User: A histidine, flanked by a proline and a valine, sits in the patch of D-ribose pyranase that this nanobody is modelled against.

Target: MLKGGILNPQMVNLFAQMGHKDTIVVSDAGLPMPKDVERIDLAWKPNEPRYLDVLKEVLKSLVVEKIILAEELKTVSPDMHKEIIDLFPEDMEVEYVPHVMFKEKTKGARGIIRTGEFTPYPSIILVSGCAY

Starting nanobody: DVQLVESGGGLVQPGGSLRLSCAASGFTFSDQPMSWFRQAPGKEREFIGAISSSGGSTYYADSEKGRFTISRDNSKNTLYLQMNSLRPEDTAVYYCAAEVVKDGRGAYDQQYWGQGTLVTVSS

The two are predicted to dock like this:
Amino acid sequence: MLKGGILNPQMVNLFAQMGHKDTIVVSDAGLPMPKDVERIDLAWKPNEPRYLDVLKEVLKSLVVEKIILAEELKTVSPDMHKEIIDLFPEDMEVEYVPHVMFKEKTKGARGIIRTGEFTPYPSIILVSGCAY
Amino acid sequence: DVQLVESGGGLVQPGGSLRLSCAASGFTFSDQPMSWFRQAPGKEREFIGAISSSGGSTYYADSEKGRFTISRDNSKNTLYLQMNSLRPEDTAVYYCAAEVVKDGRGAYDQQYWGQGTLVTVSS
């Protein structure tokens, strides 16, 4: 058995397939799911698992060069916004787009990891960097 | 209550121009990104574009680049769509939209729509 870290086999497989510039999404419970994108659904009840707990584990496994967030996050969920930003280096490239555009951009993701999070607008697109 | 009221639709000749307006109330307009959609009879609602809360950034569907311009006036709580070089295939009901979270639960995409304004492009 694995010693620790992420045990979910769909998540491990998704990360192993990621190349430079590929994207994945870590979402709240309510984000609409595009029909042609792999969904890894971790949500089993309200606020379980928490978005930040899942995101922290994902960031241990993935090189991220850029993140994309909804503009609405900053005004509707400012405490969550701060906690998300605090997970990244100060020089991380951050793009804010209207949530309607965020949803359009998720159609290009390699996979979407759905959490149980009920806080509005925390969903993030992680753009994979190059490890070498 | 969130209200969005579109106006400025009508009959226009091919190649013509039209400016649509959307009057917004019931929320803090300057805090919200806004968007335009349209729906031709018998077709699904189609995204046209969006504008940031400040008006500093605009985003357009690939199919609509170059003919349509979105703007906003936050002092008047009004969103605009300037449409140029209109074609018969632009005939549709045009809607403004906003995602507004009213109850703080936020787990849902709460997209609010106006009633729409009809644009007919015909000879």

How do they meet?

Reply: Every structure and outcome here is computed, not measured. Numbering runs sequentially along each chain, without an antibody scheme. That histidine, target His99, meets Glu99 of the binder's CDR3. The binder's CDR1 and CDR2 reach target Glu71, while its framework residues Phe37, Phe47, Ala50 and Tyr59 cover a nonpolar patch of target Val97, Pro98, Val100 and Met101.

User: In CDR3, Val101 rests against target Val76 and Tyr121. What does V101Y do?

Reply: The mutant ranks better and becomes the best design so far. Tyr101 touches target Val76 and Pro120, and its larger ring probably spans them more fully. Binder Tyr108 also gains contact with target Pro32 and a hydrogen bond to the Leu31 backbone.

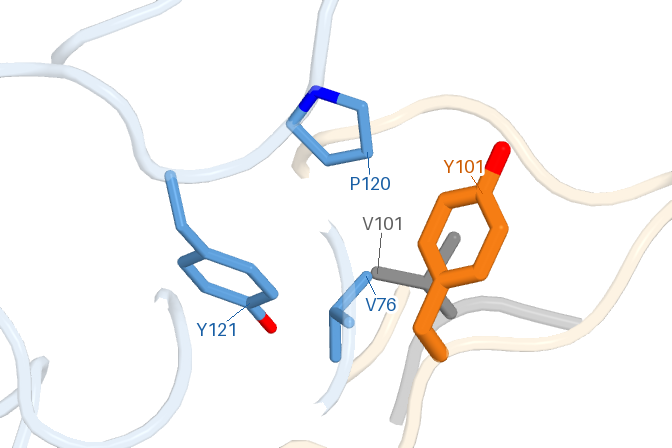
V101Y, with the old side chain gray, the new one orange, and target Val76, Pro120 and Tyr121 blue. Dashes in these pictures mark polar contacts in a single prediction; some don't hold up in repeat predictions, and the text doesn't count them.

User: Binder Glu99 hydrogen-bonds to target His99 and Tyr121 and forms a salt bridge with Lys103, but lies near the like-charged Glu72. What about E99L?

Reply: It ranks far worse than V101Y alone, and the nanobody cannot be placed reliably. Leucine removes the repulsion, but the lost polar bonds likely matter more.

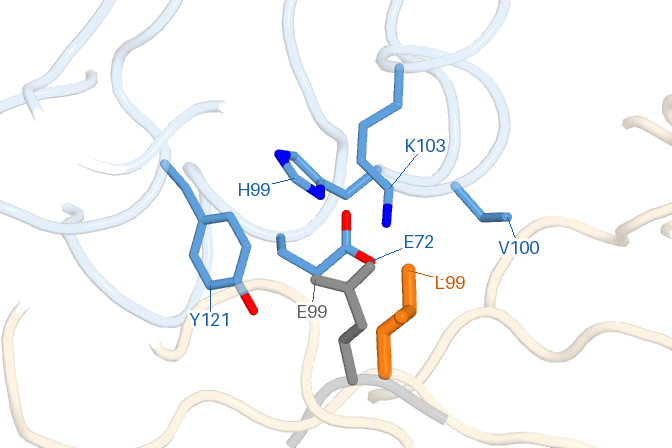
E99L beside target Glu72, His99, Lys103 and Tyr121.

User: Pro33 in CDR1 nestles against target Glu71, Glu72 and Pro98. And P33V?

Reply: A weaker binder is expected. Valine keeps those neighbours, but binder Ser53 loses its hydrogen bonds to target Glu71, while binder Tyr59 gains one. Proline's rigidity may keep the loops aligned.

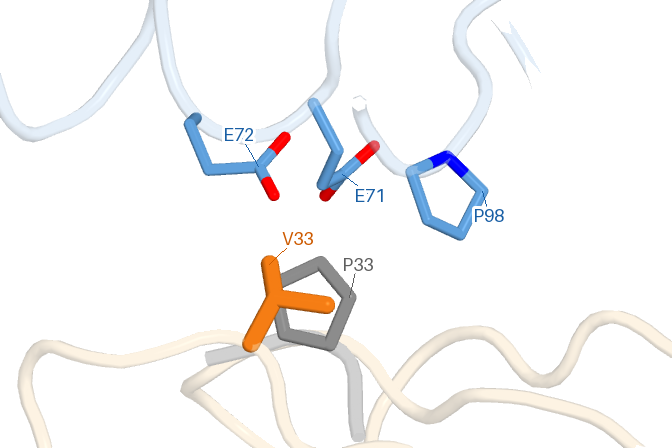
P33V with target Glu71, Glu72 and Pro98.

User: Ala107 in CDR3 has no lasting contact with the target. Does A107L matter?

Reply: The ranking is essentially unchanged, so alanine stays. Leucine finds no steady partner either.

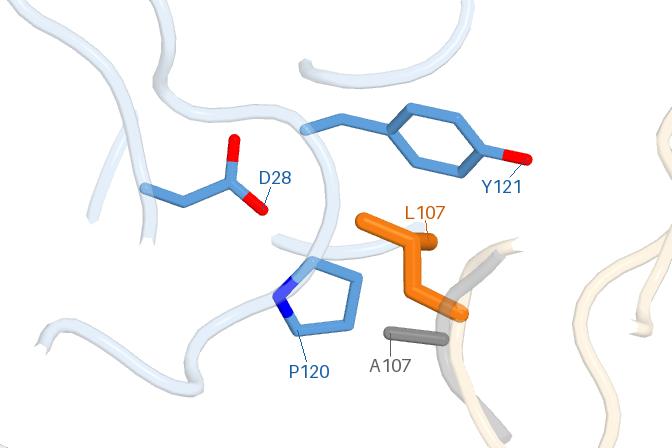
A107L with target Asp28, Pro120 and Tyr121.

User: What if P33T replaces the binder proline beside target Glu71, Glu72 and Pro98?

Reply: That ranks far worse. Threonine touches only Pro98, binder Ser53 lets go of Glu71, and binder Glu99 loses its bond to target Tyr121. A branched, polar side chain seems to fit poorly here.

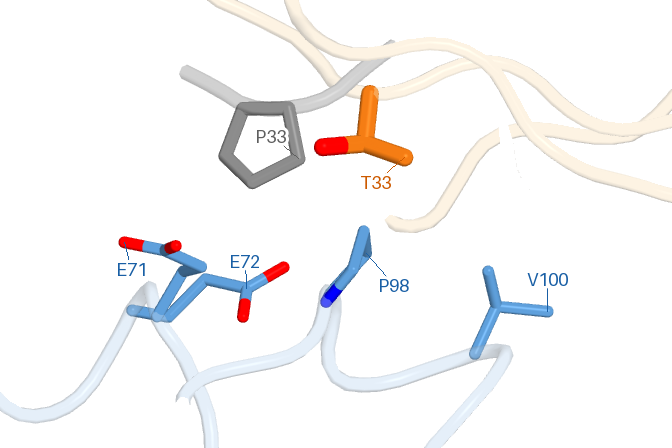
P33T near target Glu71, Glu72 and Pro98.

User: Its CDR1 neighbour Gln32 makes no steady contact. How does Q32P fare?

Reply: About level with the best design so far, and it is not kept. Proline also stays clear of the target, which may explain the tolerance.

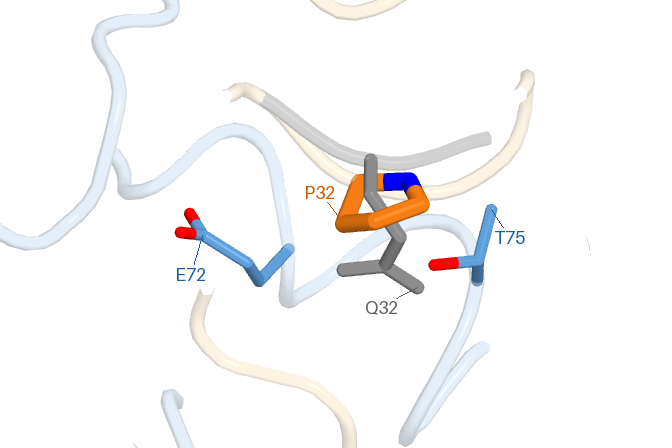
Q32P with target Glu72 and Thr75.

User: Tyr108 in CDR3 lies against target Asp28, Gly30, Leu31, Pro32 and His99, hydrogen-bonding to Asp28 and the Leu31 backbone. What comes of Y108F?

Reply: It ranks about the same, and tyrosine remains. Lacking the hydroxyl, the ring settles against target Ala29 and Gly30, so those hydrogen bonds apparently add little in this design.

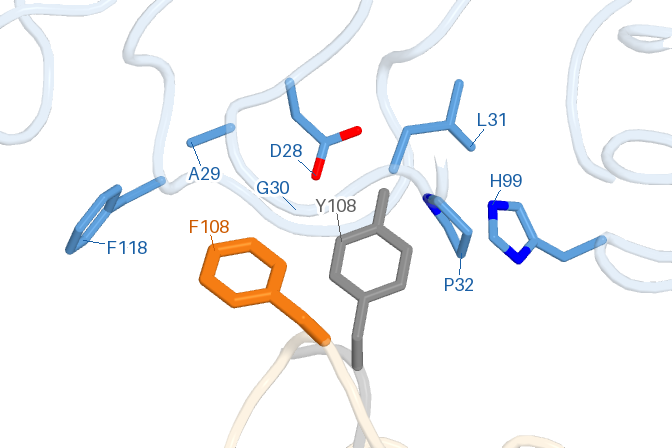
Y108F among target Asp28, Ala29, Gly30, Leu31 and Pro32.

User: E99A trims the binder glutamate that links target His99, Lys103 and Tyr121. What follows?

Reply: This mutant is expected to be a much weaker binder, and no dependable arrangement emerges. A methyl group presumably cannot stand in for the carboxylate.

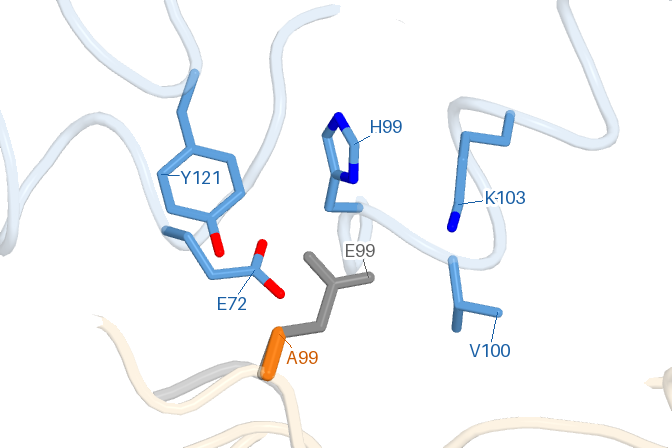
E99A with target His99, Lys103 and Tyr121.

User: Binder Pro33 touches two target acids, Glu71 and Glu72. How about a positive charge there, P33K?

Reply: It ranks far worse, with no convincing placement on the target. A long, flexible lysine probably cannot fit where the compact ring sits, despite the complementary charge.

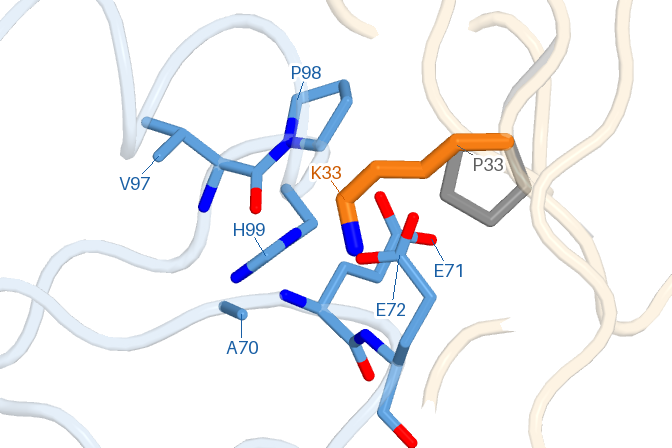
P33K laid onto the earlier design's pose, with target Glu71, Glu72 and Pro98.

User: And E99S, putting a hydroxyl where the binder reaches target His99, Lys103 and Tyr121?

Reply: The ranking is far worse. Serine only grazes Tyr121 and is likely too short for that network. Binder Asp109 picks up a salt bridge to target Lys103, without making up the loss.

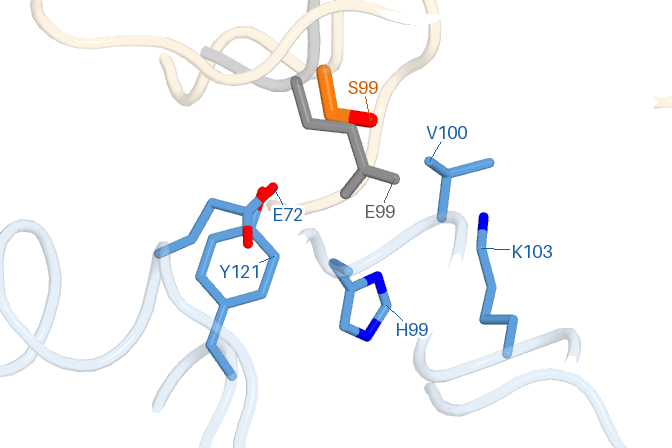
E99S near target His99, Lys103 and Tyr121.

User: Arg105 in CDR3 has no stable target partner. What does the charge reversal R105E bring?

Reply: It is expected to be a stronger binder, making V101Y/R105E the best design so far. Glu105 has no steady contact either, but binder Tyr108 shifts from target Leu31 and Pro32 to Pro120 and Tyr121, forming a backbone hydrogen bond with the latter. The effect looks indirect, perhaps through loop shape or overall charge.

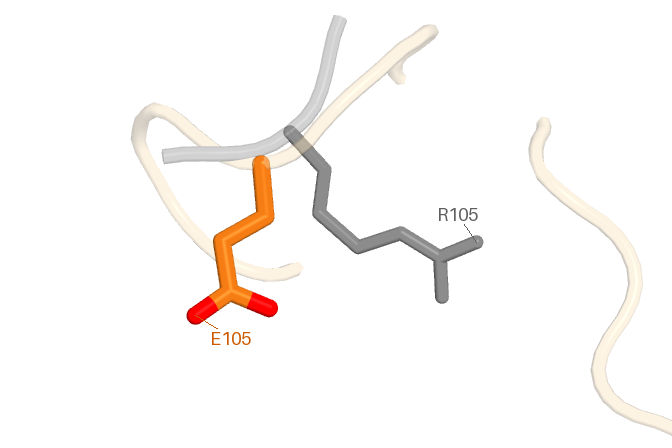
R105E, with no target residue close enough to draw.

User: Binder Tyr101 touches target Val76 and Pro120. What happens on reverting it with Y101V?

Reply: The mutant ranks far worse than V101Y/R105E. Valine returns to Val76 and Tyr121, binder Tyr108 loses its backbone hydrogen bond, and binder Asp109 parts from target His99 and Lys103. Tyr101 may therefore brace the rest of CDR3.

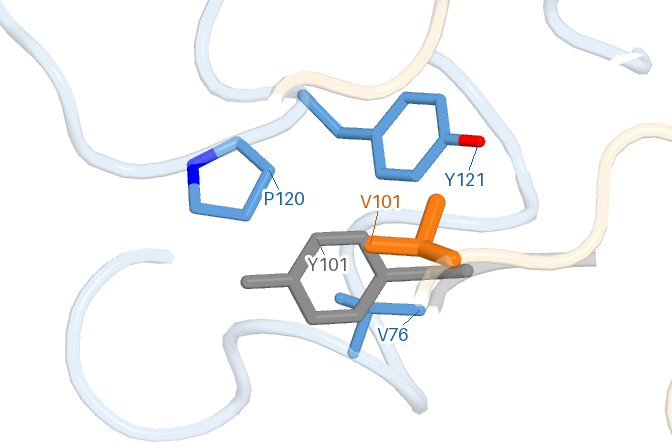
Y101V with target Val76, Pro120 and Tyr121.

User: Binder Pro33 still meets target Glu71, Glu72 and Pro98. How does P33V do with Glu105 present?

Reply: Here a much weaker binder is expected. Valine retains only Glu72, and binder Tyr59 again replaces Ser53 in bonding to target Glu71, apparently a poor trade.

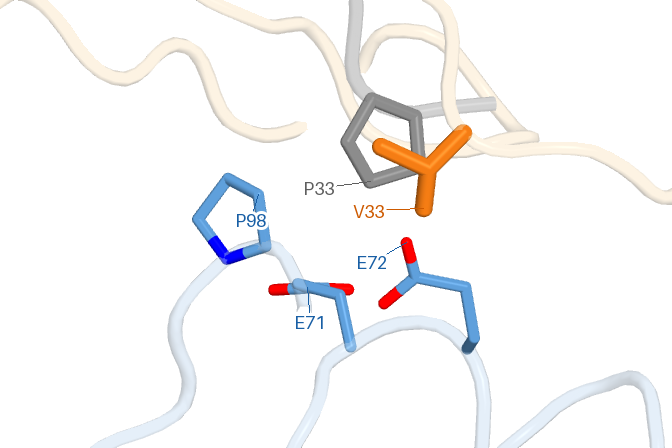
P33V beside target Glu71, Glu72 and Pro98.

User: And P33L, offering those same target residues a larger nonpolar side chain?

Reply: It too ranks far worse. Leucine contacts just Pro98, and binder Ser53 again loses its bonds to Glu71. Proline's shape seems to count for more than hydrophobicity.

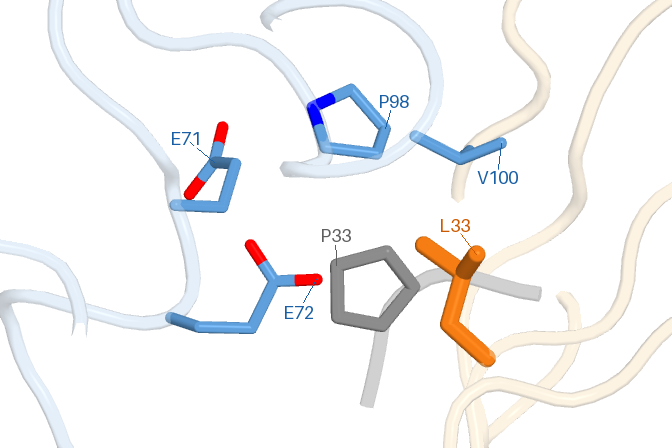
P33L with target Glu71, Glu72, Pro98 and Val100.

User: Binder Glu99 lies near both target Glu72 and Lys103. What does E99R do?

Reply: Predicted binding is much weaker, and the nanobody's position becomes uncertain. Arginine could pair with Glu72, but probably repels Lys103 and crowds target His99.

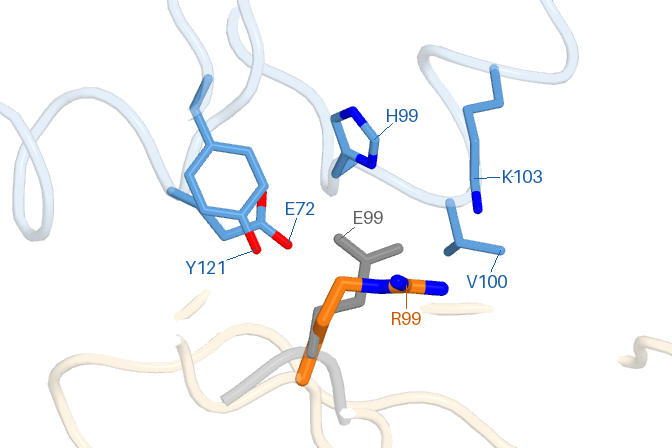
E99R among target Glu72, His99, Lys103 and Tyr121.

User: Asp109 in CDR3 leans on target His99 and forms a salt bridge with Lys103. What about D109Y?

Reply: It ranks worse. Tyr109 hydrogen-bonds to target Asp28 and also touches Gly30, Leu31, His99 and Tyr121. However, the salt bridge goes and binder Tyr108 loses packing against Asp28 and Tyr121, suggesting that the two rings compete.

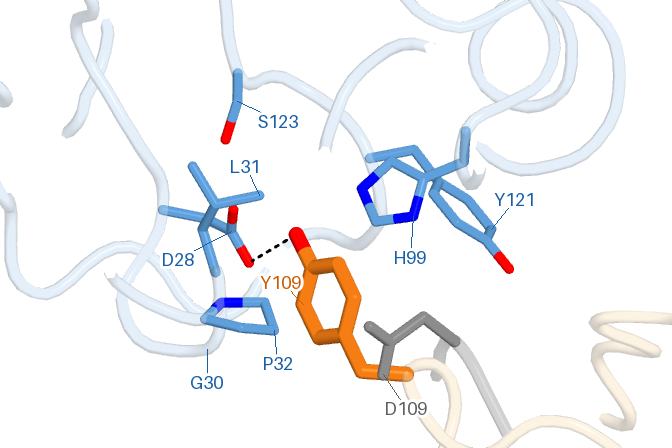
D109Y with target Asp28, Gly30, Leu31, His99 and Tyr121.

User: Gln111 in CDR3 just brushes target Val100. How does Q111D turn out?

Reply: It is expected to be a far weaker binder. Aspartate makes only glancing contact with target Lys103, while binder Tyr108 leaves target Tyr121 and binder Asp109 leaves His99. Another acid may unsettle the loop, though its own contacts do not explain so large a drop.

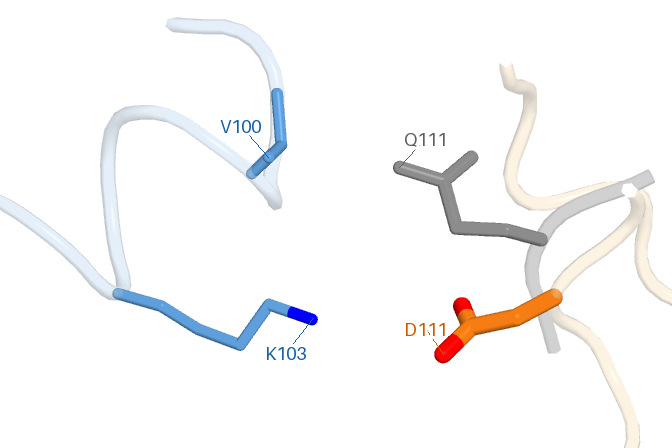
Q111D near target Val100 and Lys103.

User: D109N neutralizes the binder aspartate at target His99 and Lys103. What is the result?

Reply: A worse ranking. Asparagine holds no steady contact, and binder Tyr108 slips off target Pro120 and Tyr121. Both replacements at 109 lose the salt bridge, so the charge likely matters.

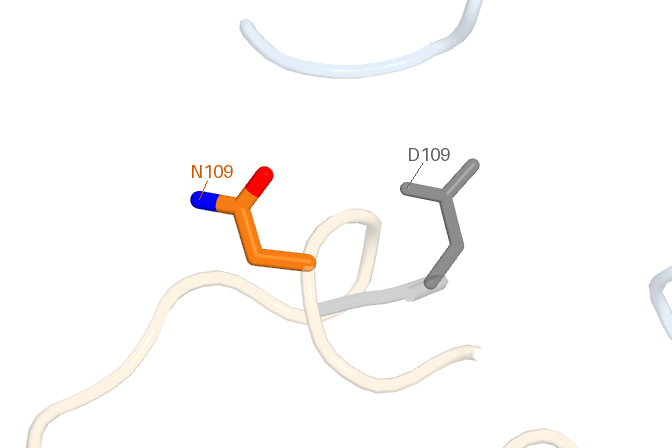
D109N, with the old binder laid onto the new pose and no target residue close enough to draw.

User: Which design is best overall?

Reply: V101Y/R105E, which ranks far better than the start and has a moderately confident predicted interface.

Its sequence: DVQLVESGGGLVQPGGSLRLSCAASGFTFSDQPMSWFRQAPGKEREFIGAISSSGGSTYYADSEKGRFTISRDNSKNTLYLQMNSLRPEDTAVYYCAAEVYKDGEGAYDQQYWGQGTLVTVSS

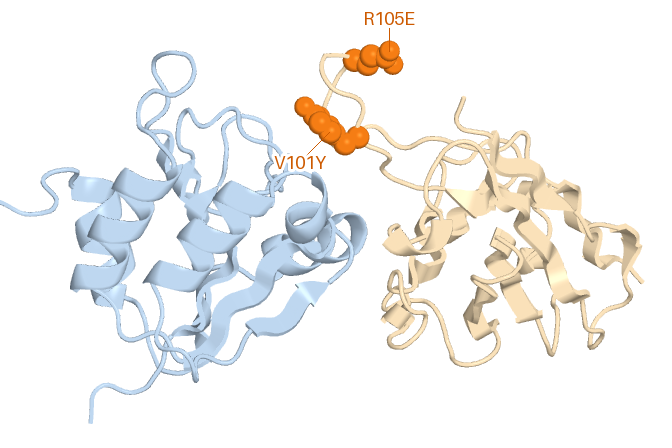
The whole complex, with the target pale blue, the binder pale orange, and the V101Y/R105E side chains as orange spheres.

User: What does this target want from a binder?

Reply: The predictions favor a glutamate at binder position 99 to engage target His99, Lys103 and Tyr121, backed by an aspartate at 109. They favor proline at 33, with binder Ser53 bonded to target Glu71, and tyrosine over valine at 101, against target Val76 and Pro120. Glutamate is preferred to arginine at 105, apparently indirectly. The framework covers the nonpolar patch around target Pro98, though no mutation tests it.

Binder positions 32 and 107 tolerate the mutations tried, and 108 accepts either aromatic ring, at least with Arg105 present. The changes to avoid are replacing Pro33 or Glu99, removing the charge at 109, and placing aspartate at 111.